# Mutating a minibinder against MTH_1184

The target is protein MTH_1184 from Methanothermobacter thermautotrophicus.

Target sequence: MYIIFRCDCGRALYSREGAKTRKCVCGRTVNVKDRRIFGRADDFEEASELVRKLQEEKYGSCHFTNPSKRE

Starting binder: SLRALRALVRHQRRRLRQINDPRIRRLLRRLEAESSVDRQIILIMRFLARNRGPGYLVLMDEFANDLQEHPGISEAEADRYMNLWIRIVRENQ

Predicted complex (target, then binder):
Amino acid sequence: MYIIFRCDCGRALYSREGAKTRKCVCGRTVNVKDRRIFGRADDFEEASELVRKLQEEKYGSCHFTNPSKRE
Amino acid sequence: SLRALRALVRHQRRRLRQINDPRIRRLLRRLEAESSVDRQIILIMRFLARNRGPGYLVLMDEFANDLQEHPGISEAEADRYMNLWIRIVRENQ
């Protein structure tokens, strides 16, 4: 079981439930226990999807290139 | 362990292949040419630190979390990569 939370810098993080800390690329060590939980996931792929959705809500739809998609 | 690090890179490469972007295609070619998993991880880290945009932010968050959560990667290994990455990110701001 994974939980999704934020760093104070605004980045989205996930960790296994029960983890004590998570290091953010901003340089902070985040204390997981004190964080609001934005979602839960059964595996890391689902956790990553939730992180993606959380950040897209914050920043709007994020795209690398023109909207031509591989379907 | 080396096995775990290879699995991490393989997973990231799978994720990157889903994205239609010339810079990501170039990264994928560089990763394919590189035999050292340590250098592959550094290539990914430098790429994600240098490129701006919400998509790259998401990829950075995903890779950082995966690096720290992968069961075969020791806490010491993960800390070493994260400390290096924090320095790279700072240098590219």

All structures here are computer models, and the binding effects are predicted from them rather than measured.

## L57Q and D66M

Both mutations sit in binder helix 4, where L57 rests against target Y59 and D66 hydrogen-bonds to target Y14. The mutant is predicted to be a better binder than the starting design and becomes the running best.

Q57 keeps the Y59 contact and adds a hydrogen bond to target R11, while M66 only grazes target Y14 and S48. The new bond or the loss of a negative charge could be responsible, but the pair doesn't separate them.

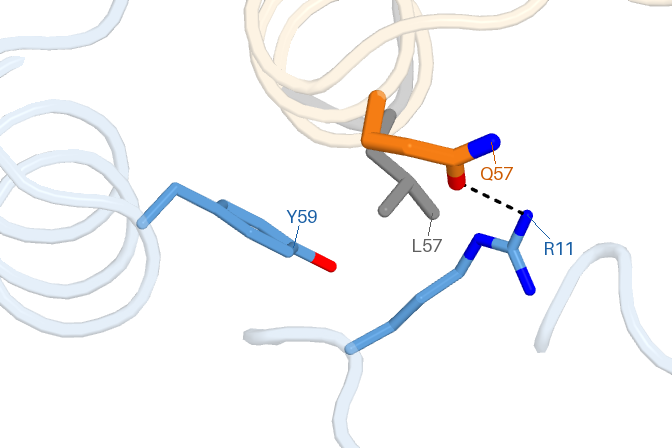
L57Q beside target R11 and Y59, with the old side chain gray, the new one orange and target residues blue. In every panel, a dashed line is a polar contact in that particular model; the text goes by what most predictions agree on, which may be fewer bonds.

## D21N and M60Q

Binder loop residue D21 brushes target F64, and M60 in helix 4 lies against target V25. According to the prediction, this mutant binds about as well as the running best, so neither mutation is kept.

N21 stays marginal. Q60 trades the hydrophobic contact for a hydrogen bond to target R11, while binder Q57 loses its own bond to that arginine. The gains and losses may simply cancel.

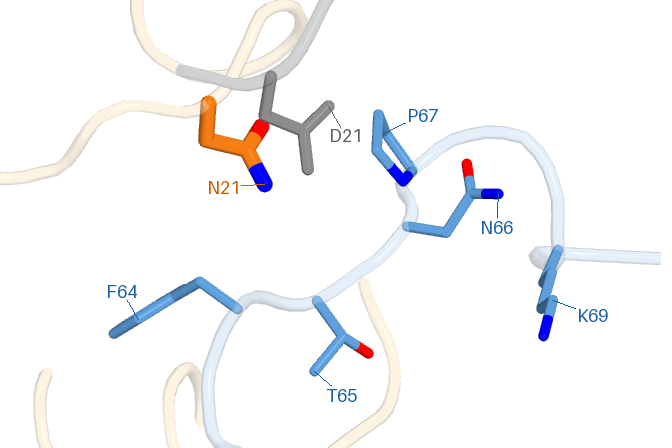
D21N near target F64, T65 and P67.

## N65V and I86W

In helix 4, N65 hydrogen-bonds to the backbone of target A12 and Y14. In helix 5, I86 touches target V25 and G27. With these mutations, predicted binding weakens sharply, and both are dropped.

V65 contacts target Y14 and F44, and W86 hydrogen-bonds to the backbone of target C26. Valine's side chain cannot replace the amide's hydrogen bonds, a likely cost, though the bulky tryptophan may also contribute.

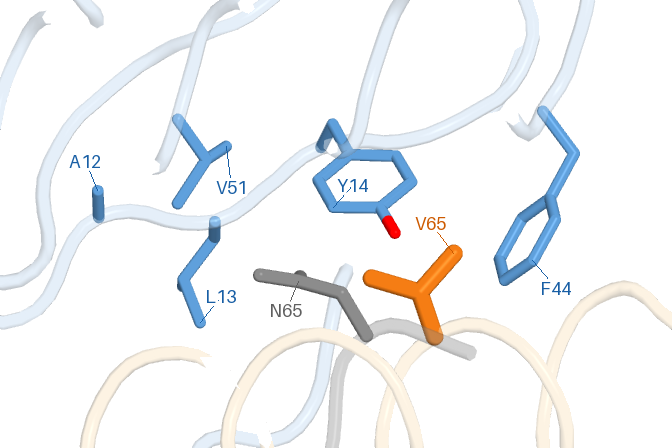
N65V among target A12, L13, Y14 and F44.

## Q68D

Q68, in helix 4, lies along target R22 and K23 and hydrogen-bonds to the K23 backbone. Modeled here is Q68D, and it appears to impair binding, so glutamine stays.

D68 forms a salt bridge with R22 but loses K23. The shorter side chain probably gives up more in backbone bonding and packing than the charge pair returns.

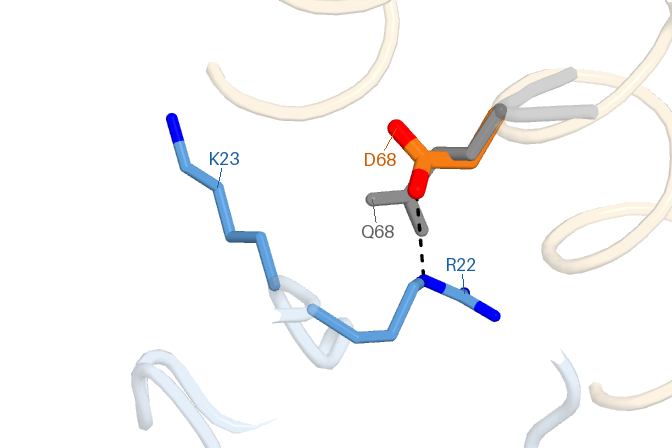
Q68D beside target R22 and K23.

## Y56F

Y56, in helix 4, sits against target F64. The mutant is predicted to be about as good a binder as the running best, which is retained.

F56 makes the same contact, suggesting that the ring does the work and the hydroxyl adds little.

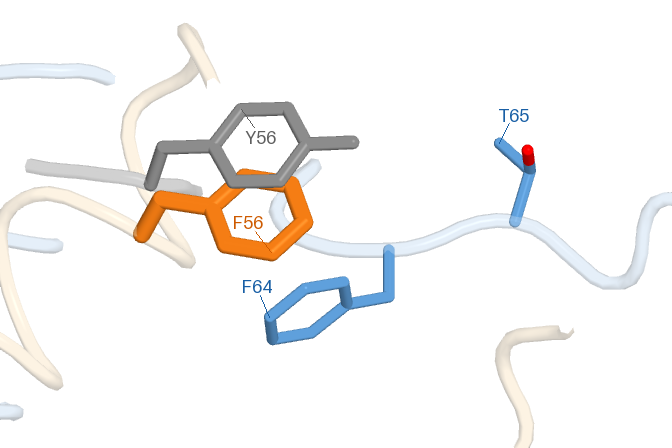
Y56F next to target F64 and T65.

## Q57W and D61Q

In helix 4, Q57 contacts target R11 and Y59, while D61 forms a salt bridge with target R11 and a hydrogen bond with target Q55. The prediction has this mutant binding worse than the running best, and it is discarded.

W57 spreads over target R11, Q55 and Y59, and Q61 reaches the backbone of target V25. The added packing may not repay the lost salt bridge, although neither mutation is tested alone.

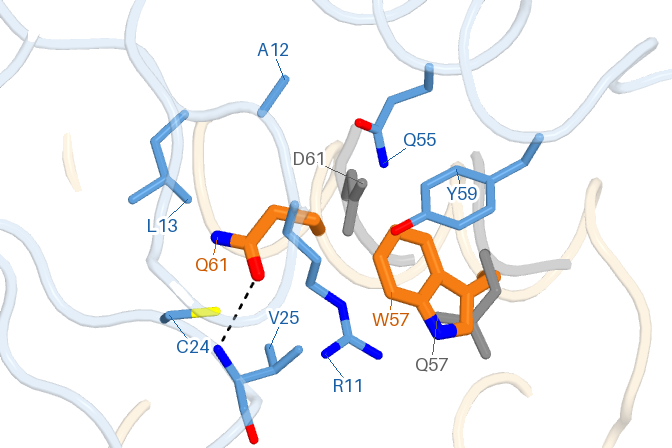
Q57W and D61Q with target R11, V25, Q55 and Y59.

## N65I and E69W

Binder N65 bonds to the target backbone at A12 and Y14. One helical turn along, E69 forms salt bridges with target R16 and R22. With both replaced, computed binding falls steeply, and the running best stands.

The model cannot place this mutant reliably, so its contacts are unknown. Removing two sets of polar interactions at once is a plausible cause.

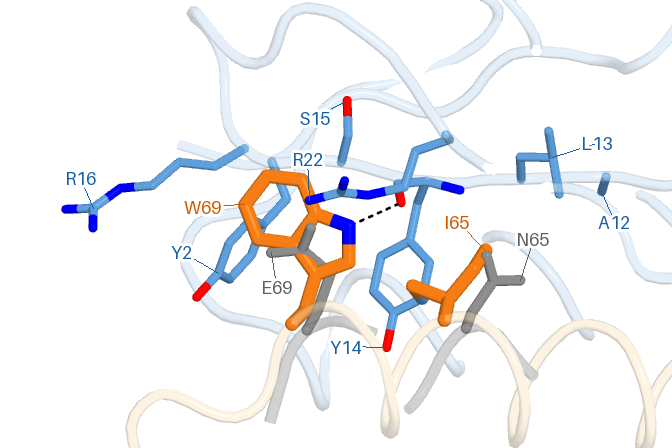
N65I and E69W with target A12, Y14, R16 and R22.

## Q57L and E62Q

Binder Q57 hydrogen-bonds to target R11 and touches target Y59. E62, also in helix 4, pairs with target R52. In the model, these mutations appear to enhance binding greatly, making this the running best.

The restored L57 nestles against target Q55 and Y59. Q62 hydrogen-bonds to the backbone of target S48 and touches target V51. Binder R15 also bonds to S48 and no longer sits close to the like-charged target R52. Better packing and less repulsion may outweigh the lost salt bridge, but the credit belongs to the pair.

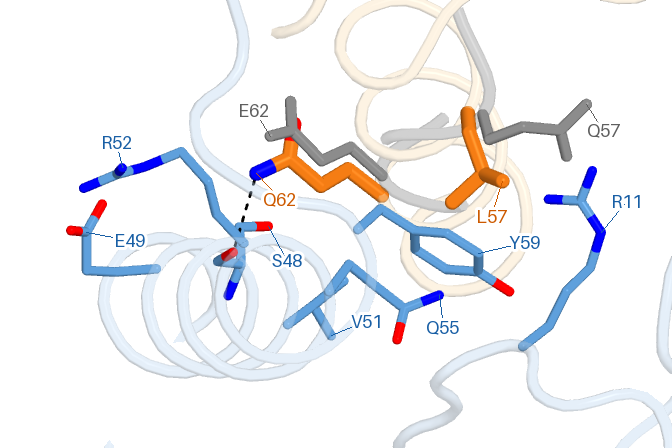
Q57L and E62Q with target S48, V51, R52, Q55 and Y59.

## R23W and Y56W

R23, in helix 2, skims target T65 and P67, while binder Y56 rests on target F64. This mutant is predicted to be a far worse binder than the running best and is not carried forward.

Both tryptophans touch target P67, and W23 hydrogen-bonds to target N66. However, binder I24 loses F64, and binder R26 and R50 end up near the positive target K69. The large rings may push this region into a poorer arrangement.

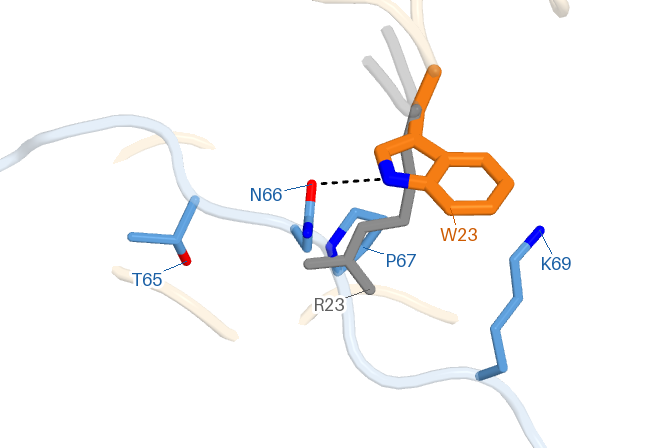
R23W near target T65, N66, P67 and K69.

## W85F

W85, in helix 5, leans on target V25. By the prediction, the mutant binds slightly better, and it takes over as the running best.

F85 still touches V25, so a smaller ring seems sufficient. The contacts don't clearly explain the small gain.

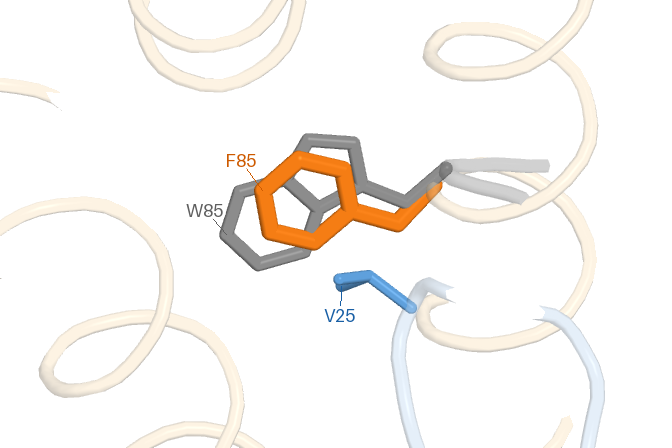
W85F against target V25.

## H11R

H11, in helix 1, touches target F44 and hydrogen-bonds to target E45. With H11R, predicted binding holds steady, and histidine stays.

The arginine keeps both neighbors and forms a salt bridge with E45. Charged groups pay to shed water, which may be why the bridge brings no clear advantage.

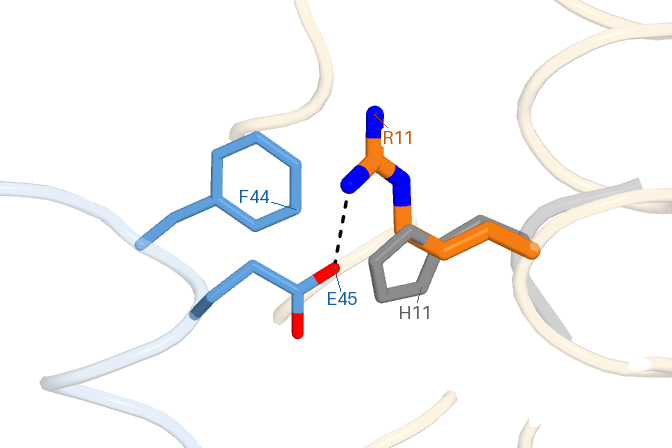
H11R beside target F44 and E45.

## E32D and L57F

E32, in helix 2, has no consistent target contact, while binder L57 sits against target Q55 and Y59. When modeled, the pair appears to impair binding and is dropped.

D32 likewise makes no lasting contact. F57 keeps Y59 but exchanges Q55 for target R11. The ring may fit less well than leucine, though an indirect effect of aspartate, a poorer helix former, is also possible.

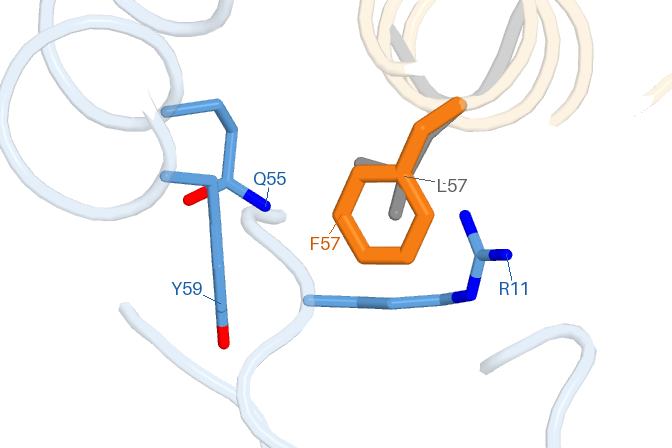
L57F with target R11, Q55 and Y59.

## H11L and N83D

Binder H11 contacts target F44 and E45, and N83 in helix 5 just reaches target K23. The mutant is expected to bind about as well as the running best, which is unchanged.

L11 keeps only F44, while D83 gains a salt bridge with K23. The effects may offset each other, or both may be small.

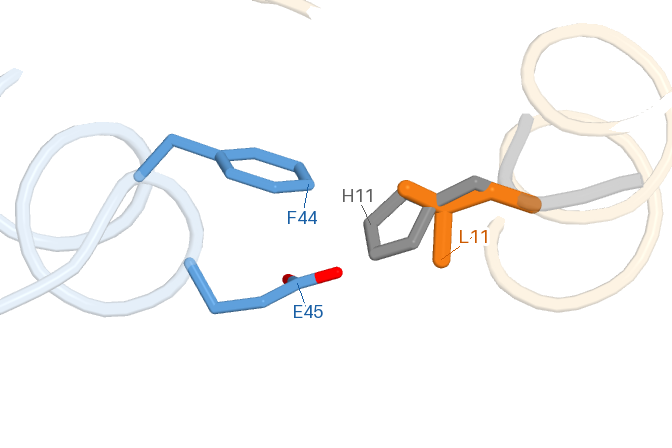
H11L beside target F44 and E45.

## D61Y

Binder D61 pairs with target R11 and hydrogen-bonds to target Q55 and the backbone of target A12. According to the prediction, the mutant binds far worse than the running best, so aspartate stays.

Y61 lies against R11 and A12 with none of those polar bonds, and binder H11 loses its contacts too. This single mutation suggests that the site needs a small, acidic side chain.

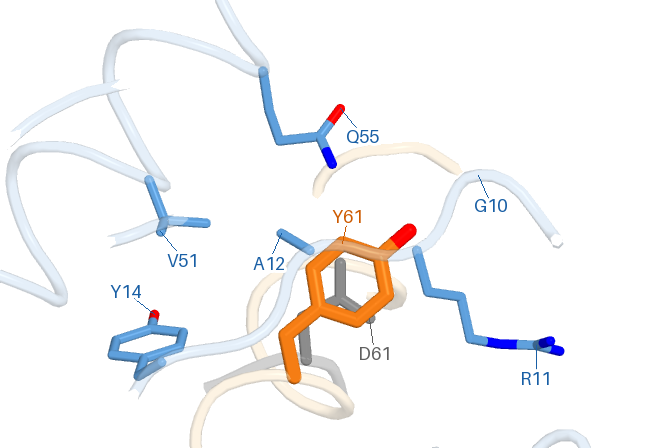
D61Y among target R11, A12 and Q55.

## H11W and I86W

Binder H11 meets target F44 and E45, and binder I86 meets target V25 and G27. With tryptophan at both positions, predicted binding weakens greatly, and neither is kept.

W11 shifts to target E45 and S48. W86 again leaves V25 and bonds to the backbone of target C26. Both mutants containing I86W fare badly, which casts suspicion on bulk there without isolating it.

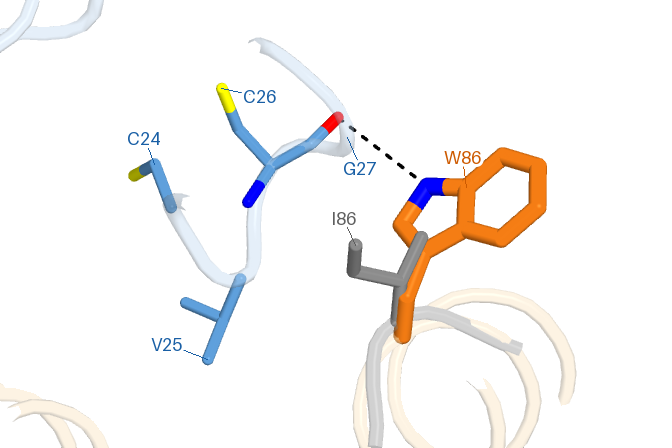
I86W near target V25, C26 and G27.

## The final design and what the target wants

The best design carries E62Q, D66M and W85F, with position 57 back to leucine, and is predicted to bind far better than the start.

Final binder: SLRALRALVRHQRRRLRQINDPRIRRLLRRLEAESSVDRQIILIMRFLARNRGPGYLVLMDQFANMLQEHPGISEAEADRYMNLFIRIVRENQ

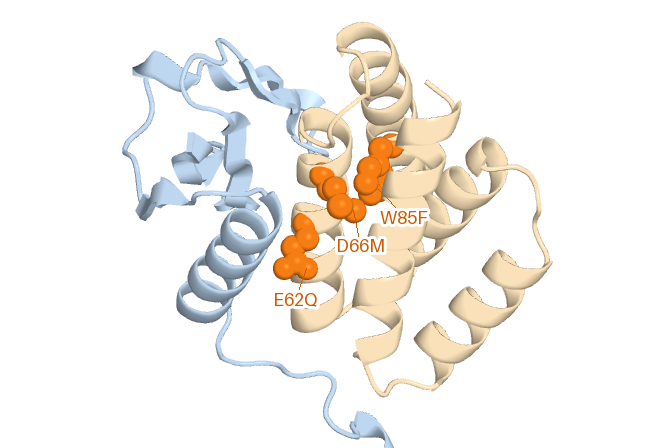
The final complex, with the target pale blue, the binder pale orange and the side chains that differ from the start as orange spheres.

The predictions favor an interface built on the polar side chains of binder helix 4. The clearest cases are aspartate at 61, facing target R11, and glutamine at 68, reaching the backbone of target K23. Double mutants also support asparagine at 65 for the backbone of target A12 and Y14, and, less certainly, glutamate at 69 for target R16 and R22. Neutral glutamine at 62, beside target S48, is favored together with leucine at 57, against target Q55 and Y59.

Around that core, the models prefer moderately sized hydrophobic groups: tyrosine or phenylalanine at 56 for target F64, and phenylalanine at 85 and isoleucine at 86 for target V25. Methionine at 66, never tested alone, ends up against target F44. Binder position 11 tolerates arginine, or leucine alongside N83D.

The predictions argue against replacing the polar core with hydrophobic residues or assuming that a new salt bridge will help. They also discourage added bulk: every mutant that introduces tryptophan is predicted to bind worse, although each carries a second mutation.